# Swapping side chains on a minibinder for an Rrf2 family regulator

The target is an Rrf2 family transcriptional regulator from Erysipelotrichaceae.

Target sequence: MKFSNKSKYGLSAMILLAVYEESNTLKSLISLSEELDISKIYLEQVFSQLKANDLVVSIKGPKGGYKLARKAKDISVYHILEATEKTLFEVEESGARNIDKVISSSICEPFQDKIHTFFSSISLVELKEQYEGLNFNDSFMYYL

Starting binder: HESEEISLEEFHRLLDRLFDALRRGEKEEARRIAERIINGLPEFVREFKPPREFEDVIDMFLN

A model of the two together, with the target as the first chain:
Amino acid sequence: MKFSNKSKYGLSAMILLAVYEESNTLKSLISLSEELDISKIYLEQVFSQLKANDLVVSIKGPKGGYKLARKAKDISVYHILEATEKTLFEVEESGARNIDKVISSSICEPFQDKIHTFFSSISLVELKEQYEGLNFNDSFMYYL
Amino acid sequence: HESEEISLEEFHRLLDRLFDALRRGEKEEARRIAERIINGLPEFVREFKPPREFEDVIDMFLN
């Protein structure tokens, strides 16, 4: 399993929306594209998937933009990855050989279960706090 | 058996340790455990993709 750019951009965008959650600030795709240095075309595709999975809502109009559809504390990394990597958590079809069945049941399935549990345990608030923590540390490093 | 190969029990134990290290943000420990799993899996499973997924999870968290 390899994470796509959609998943990386989806996580990045969701973290920024979580930063703006308390101020209830709407973020346009143009604003997010500039802040993240990510193609607007890519963000349009990512936000289509996020919206289809009820993770963001769009507000139309000249002052419109996006915000979280649910509180950041109720959104997990699993929710975001499932929206952007629809096949990520599907169990691979086992081959017919007995060796393929052993690989599937003893290696692939336990690994997928661990991945699912791991990402479900990480909330968007936790990622937001880690992001804000890195910015705080950068401020300290600024003063030689 | 070769001393480099890991048993199924060792594989499950190493998976637990890997995800625990990732949860704590211990990226060097997580990388060492992932390499141990990759290098210790029997030859018939070495073309399986989980090792690269370990690195992707680490990179996502720490970048």

All structures and binding effects here are computed rather than measured, so they may be mistaken.

## The loop and helix 1

The first design swaps Val45 to Ala in the binder's loop, where valine rests against target Ile103 and Ile107. It ranks higher than the start and becomes the incumbent. Alanine only grazes Ile103, but the binder shifts, bringing its Phe48, Pro51 and Arg52 against target Arg97, Cys108 and Thr87, respectively. The smaller side chain probably lets the loop settle differently.

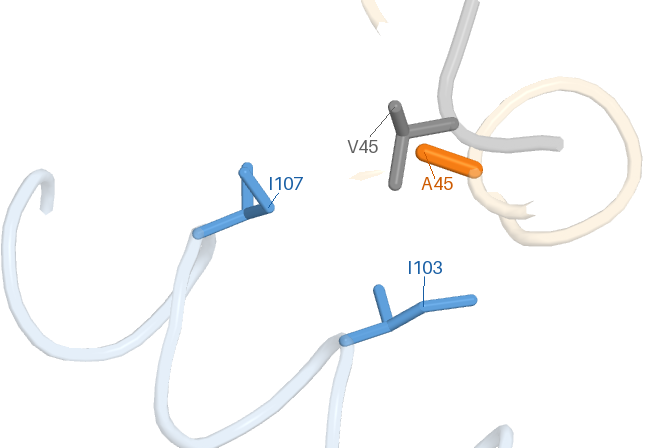
Val45 to Ala beside target Ile103 and Ile107, with the old side chain gray, the new one orange and target residues blue. Throughout, dashed lines are the polar contacts of just the one model drawn; some don't hold up in repeat predictions, and the text doesn't count them.

Two swaps follow in binder helix 1: Leu8 to Phe, at a contact with target Ser106, and Leu22 to Thr, at a contact with target Phe118. Predicted binding is reduced, so both leucines stay. The model cannot place this binder reliably. Crowding at position 8 or lost hydrophobic surface at 22 could be responsible.

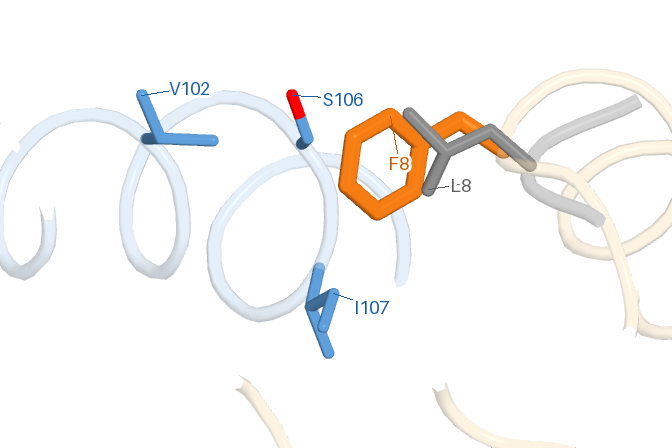
Leu8 to Phe near target Val102, Ser106 and Ile107.

Binder Phe19, in the same helix, sits among target Phe111, Lys114, Ile115 and Phe118. Swapping Phe19 to His is predicted to be very damaging, and no dependable binding geometry emerges. Histidine keeps a ring, but its polar nitrogens likely suit this greasy patch poorly.

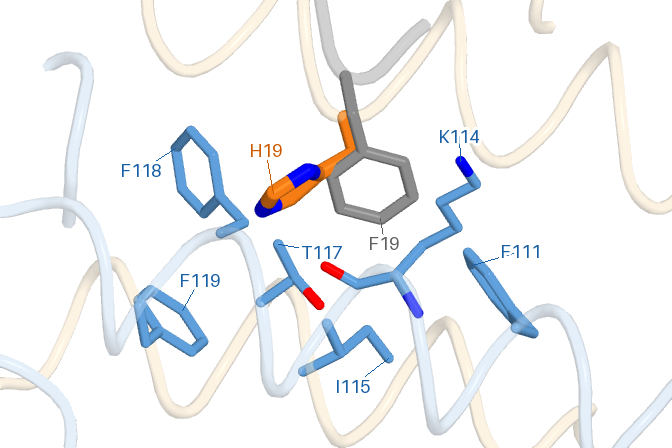
Phe19 to His, laid onto the earlier pose, with target Phe111, Lys114, Ile115 and Phe118.

## Along helices 1 and 3

Binder Asp59, in helix 3, touches target Met1 and hydrogen-bonds to its backbone. Asp59 to Val is predicted to be tolerated, with no real gain, and the incumbent stands. Valine merely brushes target Lys2, so the lost hydrogen bond appears dispensable.

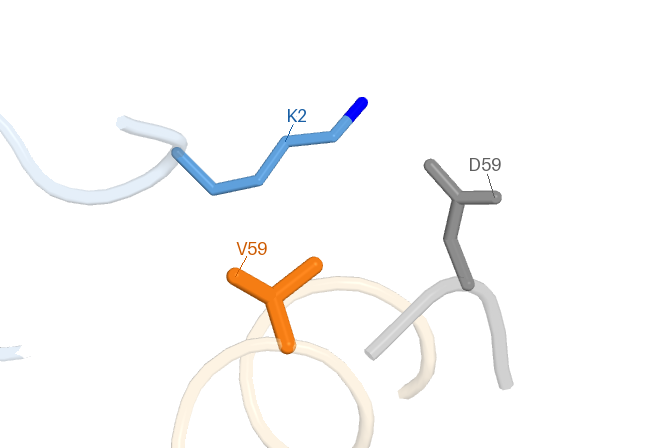
Asp59 to Val near target Lys2, with the old binder laid onto the new pose.

Back in helix 1, the next design swaps Phe11 to Tyr, where the binder's ring lies against target Ile107. The predicted effect is positive, and Tyr11 is carried forward. Tyrosine preserves the packing and adds a hydrogen bond to the Ile107 backbone. The likely lesson is that a hydroxyl pays when the ring already holds it near a partner.

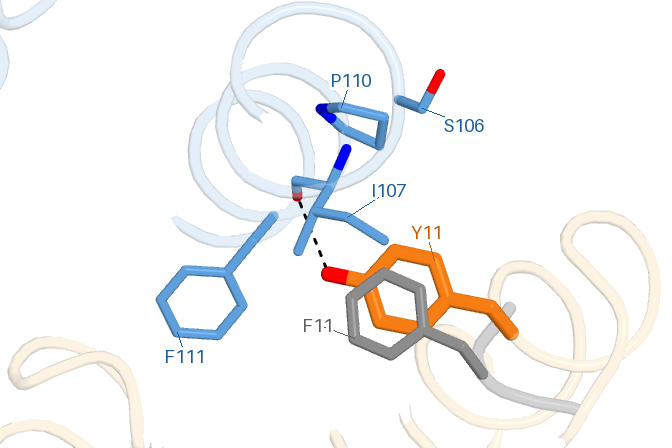
Phe11 to Tyr with target Ser106, Ile107, Pro110 and Phe111.

Phe54 to Met changes a helix 3 residue that meets target Phe111. Predicted binding is essentially unchanged, and the incumbent keeps its phenylalanine. Methionine reaches Phe111 too, suggesting that this contact needs hydrophobic bulk more than an aromatic ring.

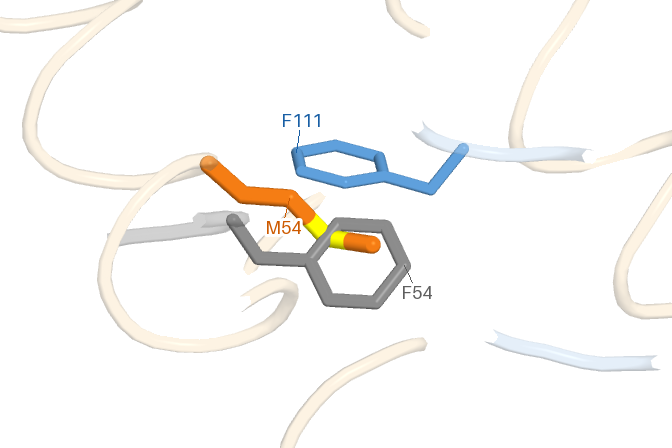
Phe54 to Met beside target Phe111.

In binder helix 1, Leu15 nestles against target Pro110, Phe111 and Lys114. With Leu15 to Phe, the design is much less likely to bind, by the model, and its placement is uncertain. Leucine may already fill this space, leaving no room for a rigid ring.

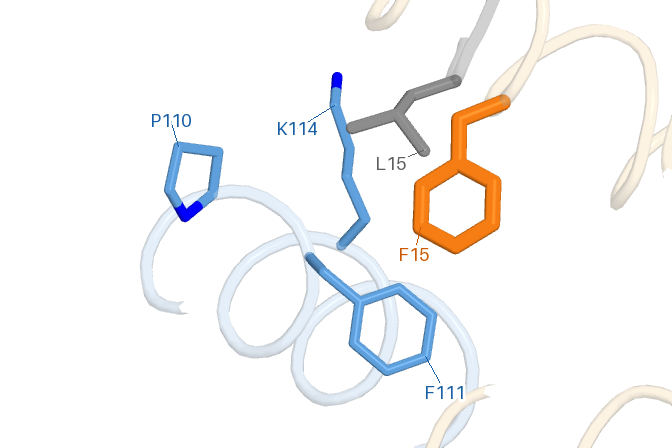
Leu15 to Phe with target Pro110, Phe111 and Lys114.

The next design pairs Phe19 to Asp with Glu53 to Gln. Both binder residues touch target Phe111 and Ile115, and Phe19 also meets Lys114 and Phe118. It ranks far lower, with no trustworthy arrangement of the complex. Burying a carboxylate at 19 is the natural suspect given the histidine result, although the swaps are not tested separately.

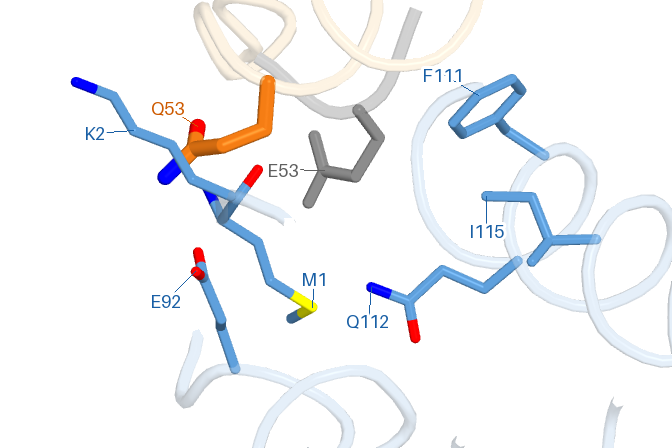
Glu53 to Gln, laid onto the earlier pose, near target Met1, Phe111 and Ile115.

Four binder swaps then arrive together: Leu8 to Thr, Leu41 to Pro, Arg52 to Tyr and Phe54 to Thr. In that order, the old residues touch target Ser106, Ile107, Met1 and Phe111, with Arg52 also near the like charge of Lys2. The predicted effect is strongly negative, so none is kept. No convincing complex is found. Shrinking several hydrophobic contacts could explain this, as could a proline distorting the loop.

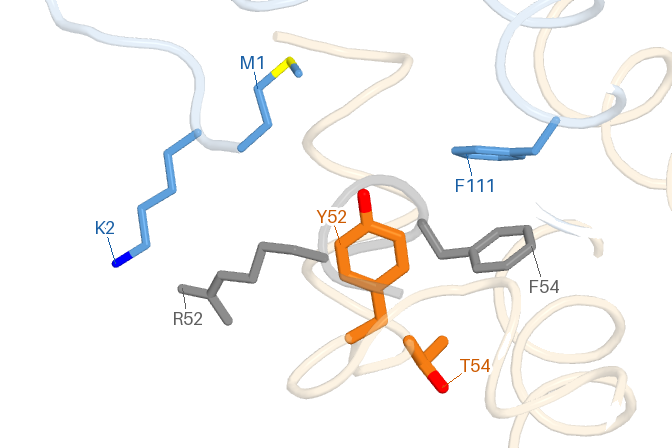
Arg52 to Tyr and Phe54 to Thr, laid onto the earlier pose, with target Met1, Lys2 and Phe111.

## Facing the target's N-terminus and aromatic patch

Another design combines Leu22 to Met, Arg52 to Ser, Glu53 to Met and Met60 to Phe. Beforehand, binder Leu22 meets target Phe118, Arg52 lies by Met1 and Lys2, Glu53 touches Phe111 and Ile115, and Met60 touches Phe3 and Phe119. The set is predicted to be advantageous, and all four enter the incumbent.

Binder Phe60 keeps both of methionine's partners, adds target Ser7, Lys8, Leu11 and Leu81, and makes a backbone hydrogen bond with Lys8. Met53 lies against target Met1 and Phe111, Ser52 removes a positive charge near Lys2, and Met22 retains Phe118. Fuller packing and less repulsion are both plausible, but no single swap can take the credit.

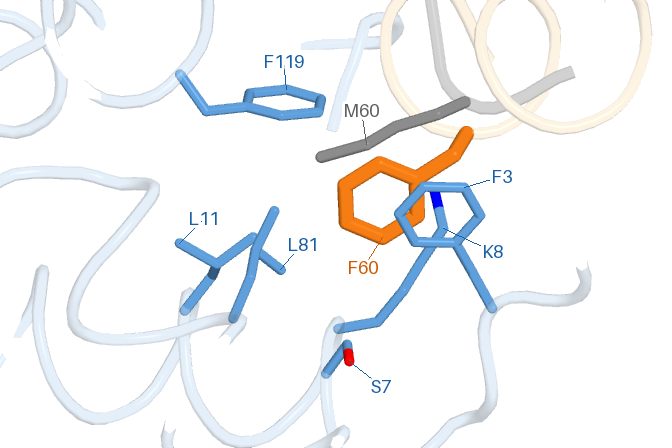
Met60 to Phe among target Phe3, Ser7, Lys8, Leu11, Leu81 and Phe119.

Pro50 to Glu alters a binder loop residue with no lasting target contact. Predicted binding is improved, making this the new incumbent. Glu50 hydrogen-bonds to the backbone of target Met1, and binder Phe44 gains a contact with Ser106. The new bond may help, as may releasing proline's constraint on the loop.

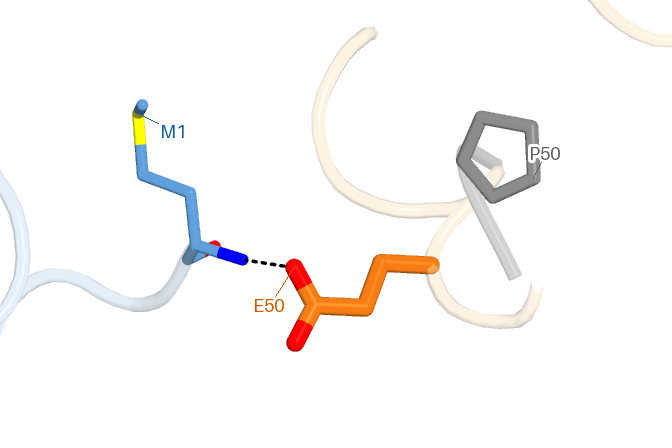
Pro50 to Glu beside target Met1.

Near the end of helix 3, binder Phe61 contacts target Phe118, Phe119 and Ile122. A design with Phe61 to Leu ranks far lower and is dropped. Leucine still meets both phenylalanines but misses Ile122, and the binder's Glu50 hydrogen bond and Glu47 salt bridge to target Arg97 disappear. A smaller side chain probably anchors this end less well.

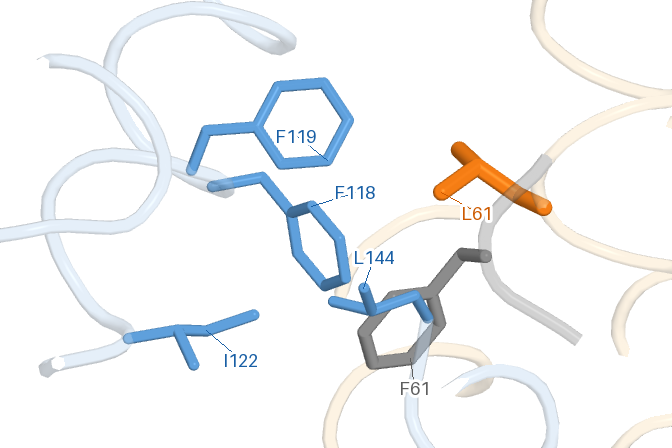
Phe61 to Leu with target Phe118, Phe119 and Ile122.

Next comes Met53 to Arg, where the binder's methionine rests on target Met1 and Phe111. This design is less likely to bind, by the model, so Met53 remains. Arginine makes only glancing contact with either residue, and its charged tip presumably fits their nonpolar surfaces poorly.

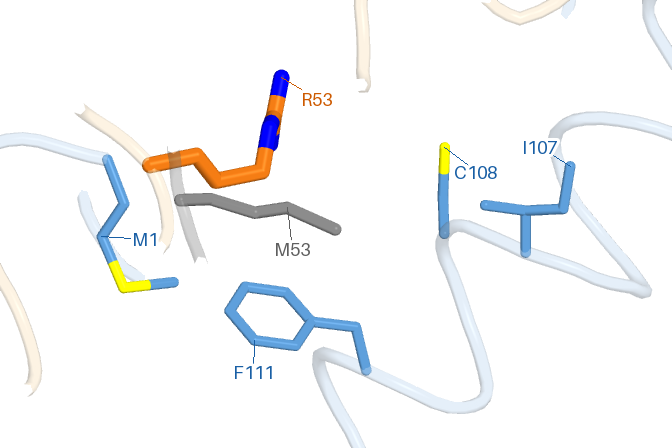
Met53 to Arg near target Met1 and Phe111.

Glu50 to Met, Asp56 to Tyr, Val57 to Leu and Phe60 to Ile are tried together. Binder Glu50 bonds to target Met1, Asp56 skims Met1 and Phe3, Val57 touches Phe3, Phe111, Ile115 and Phe119, and Phe60 occupies the site between Phe3, Leu11, Leu81 and Phe119. The predicted effect is negative, and the incumbent holds.

The binder shifts. Its Met50 finds target Ile107, Cys108 and Phe111, while Tyr56 hydrogen-bonds to Ser7 and reaches Leu81, Glu85, Leu88 and Phe89. However, Ile60 keeps only target Ser7 and Lys8, Leu57 loses Phe3 and Phe111, and Phe44 leaves Ile99, Val102 and Ser106. The new contacts apparently fail to compensate for the established ones.

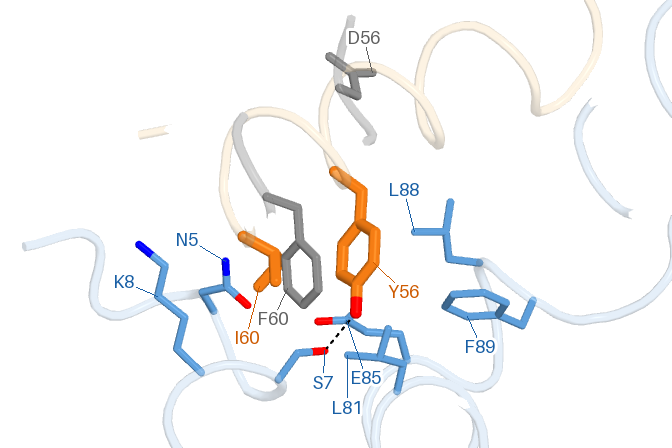
Phe60 to Ile and Asp56 to Tyr near target Ser7, Lys8, Leu81, Glu85, Leu88 and Phe89.

## The loop and the Phe118 side

Binder Ala45 lightly touches target Ile103 and Ile107. Ala45 to Asn is predicted to be severely damaging and is not kept. Asparagine finds no stable partner, and neighboring Phe44 trades target Ile99, Val102 and Ser106 for Ile107. A larger, polar residue here seems to unseat the loop.

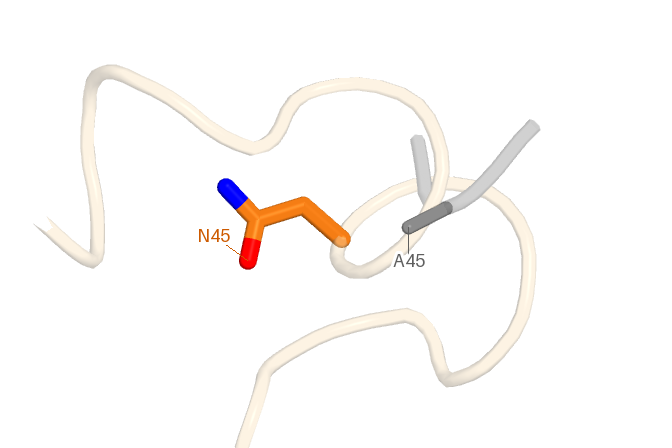
Ala45 to Asn, with the old binder laid onto the new pose and no target residue close enough to draw.

The following design combines Met22 to Trp, at the contact with target Phe118, and Ala45 to Val, beside target Ile103 and Ile107. Predicted binding is sharply reduced, and both are discarded. Trp22 still touches Phe118 and Val45 meets Ile107, but the binder's salt bridge to Arg97 is lost. Valine has already ranked below alanine here, so tryptophan's own share is unclear.

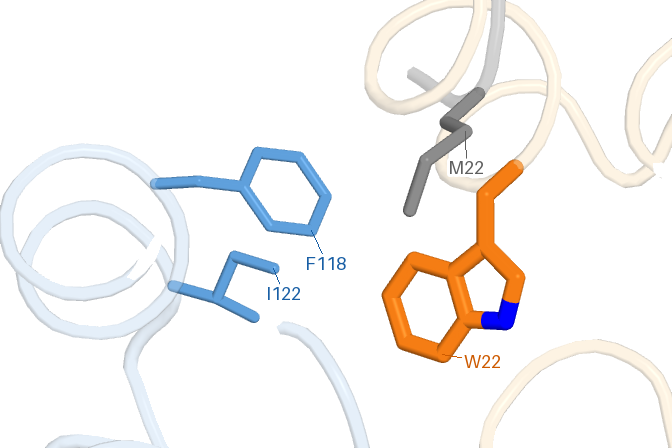
Met22 to Trp with target Phe118 and Ile122.

Met22 to Leu restores the binder's original residue against target Phe118, alongside Phe61 to Trp at the contact with Phe118, Phe119 and Ile122. This design ranks higher and takes over as incumbent. Leu22 keeps its partner, while Trp61 retains all three and adds target Val77 and Leu127. The larger ring probably fills the site better, which fits leucine's poor showing at 61, although the two swaps share this result.

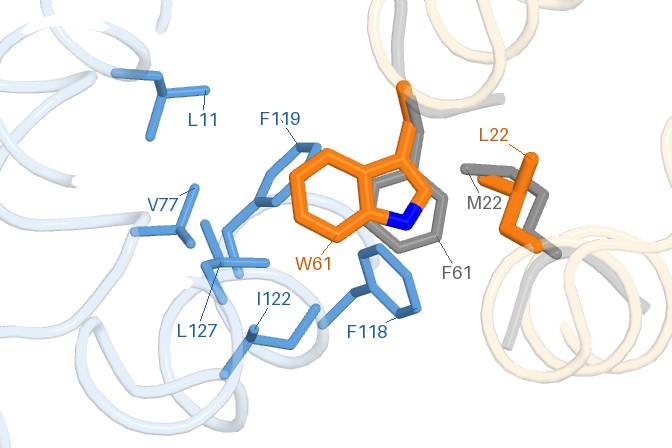
Phe61 to Trp and Met22 to Leu with target Val77, Phe118, Phe119, Ile122 and Leu127.

## What this target wants

That last design is the best overall, ranking far above the start with a confidently predicted interface. It carries Tyr11, Ala45, Glu50, Ser52, Met53, Phe60 and Trp61.

Final binder: HESEEISLEEYHRLLDRLFDALRRGEKEEARRIAERIINGLPEFAREFKEPSMFEDVIDFWLN

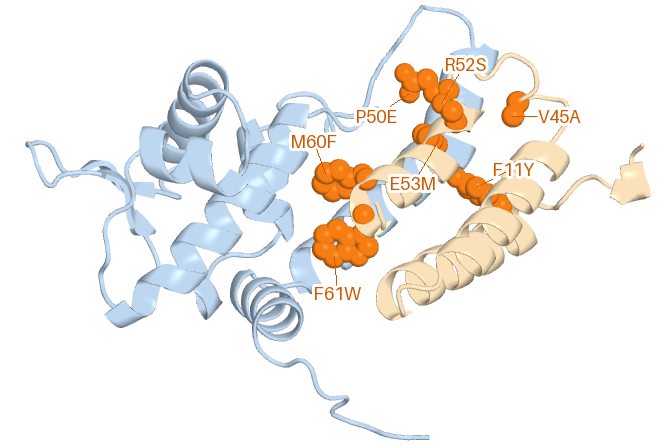
The final complex, with the target pale blue, the binder pale orange and side chains that differ from the start as orange spheres.

The predictions favor hydrophobic side chains of well-matched size over target Phe111, Ile115, Phe118 and Phe119. On the binder, that means leucine at 15, phenylalanine at 19, methionine at 53 and phenylalanine or methionine at 54. The best designs also put large aromatics at 60 and 61, reaching toward target Leu81 and Leu127, though both arrive with other swaps.

Around this core, the model prefers binder Tyr11 and Glu50, which hydrogen-bond to the target's backbone. It also favors a small residue at 45, with binder Phe44 seated against target Ile99 and Ile103.

The predictions argue against polar or charged residues at binder position 19, arginine at 53, extra bulk at 15 or 45, and a smaller side chain at 61.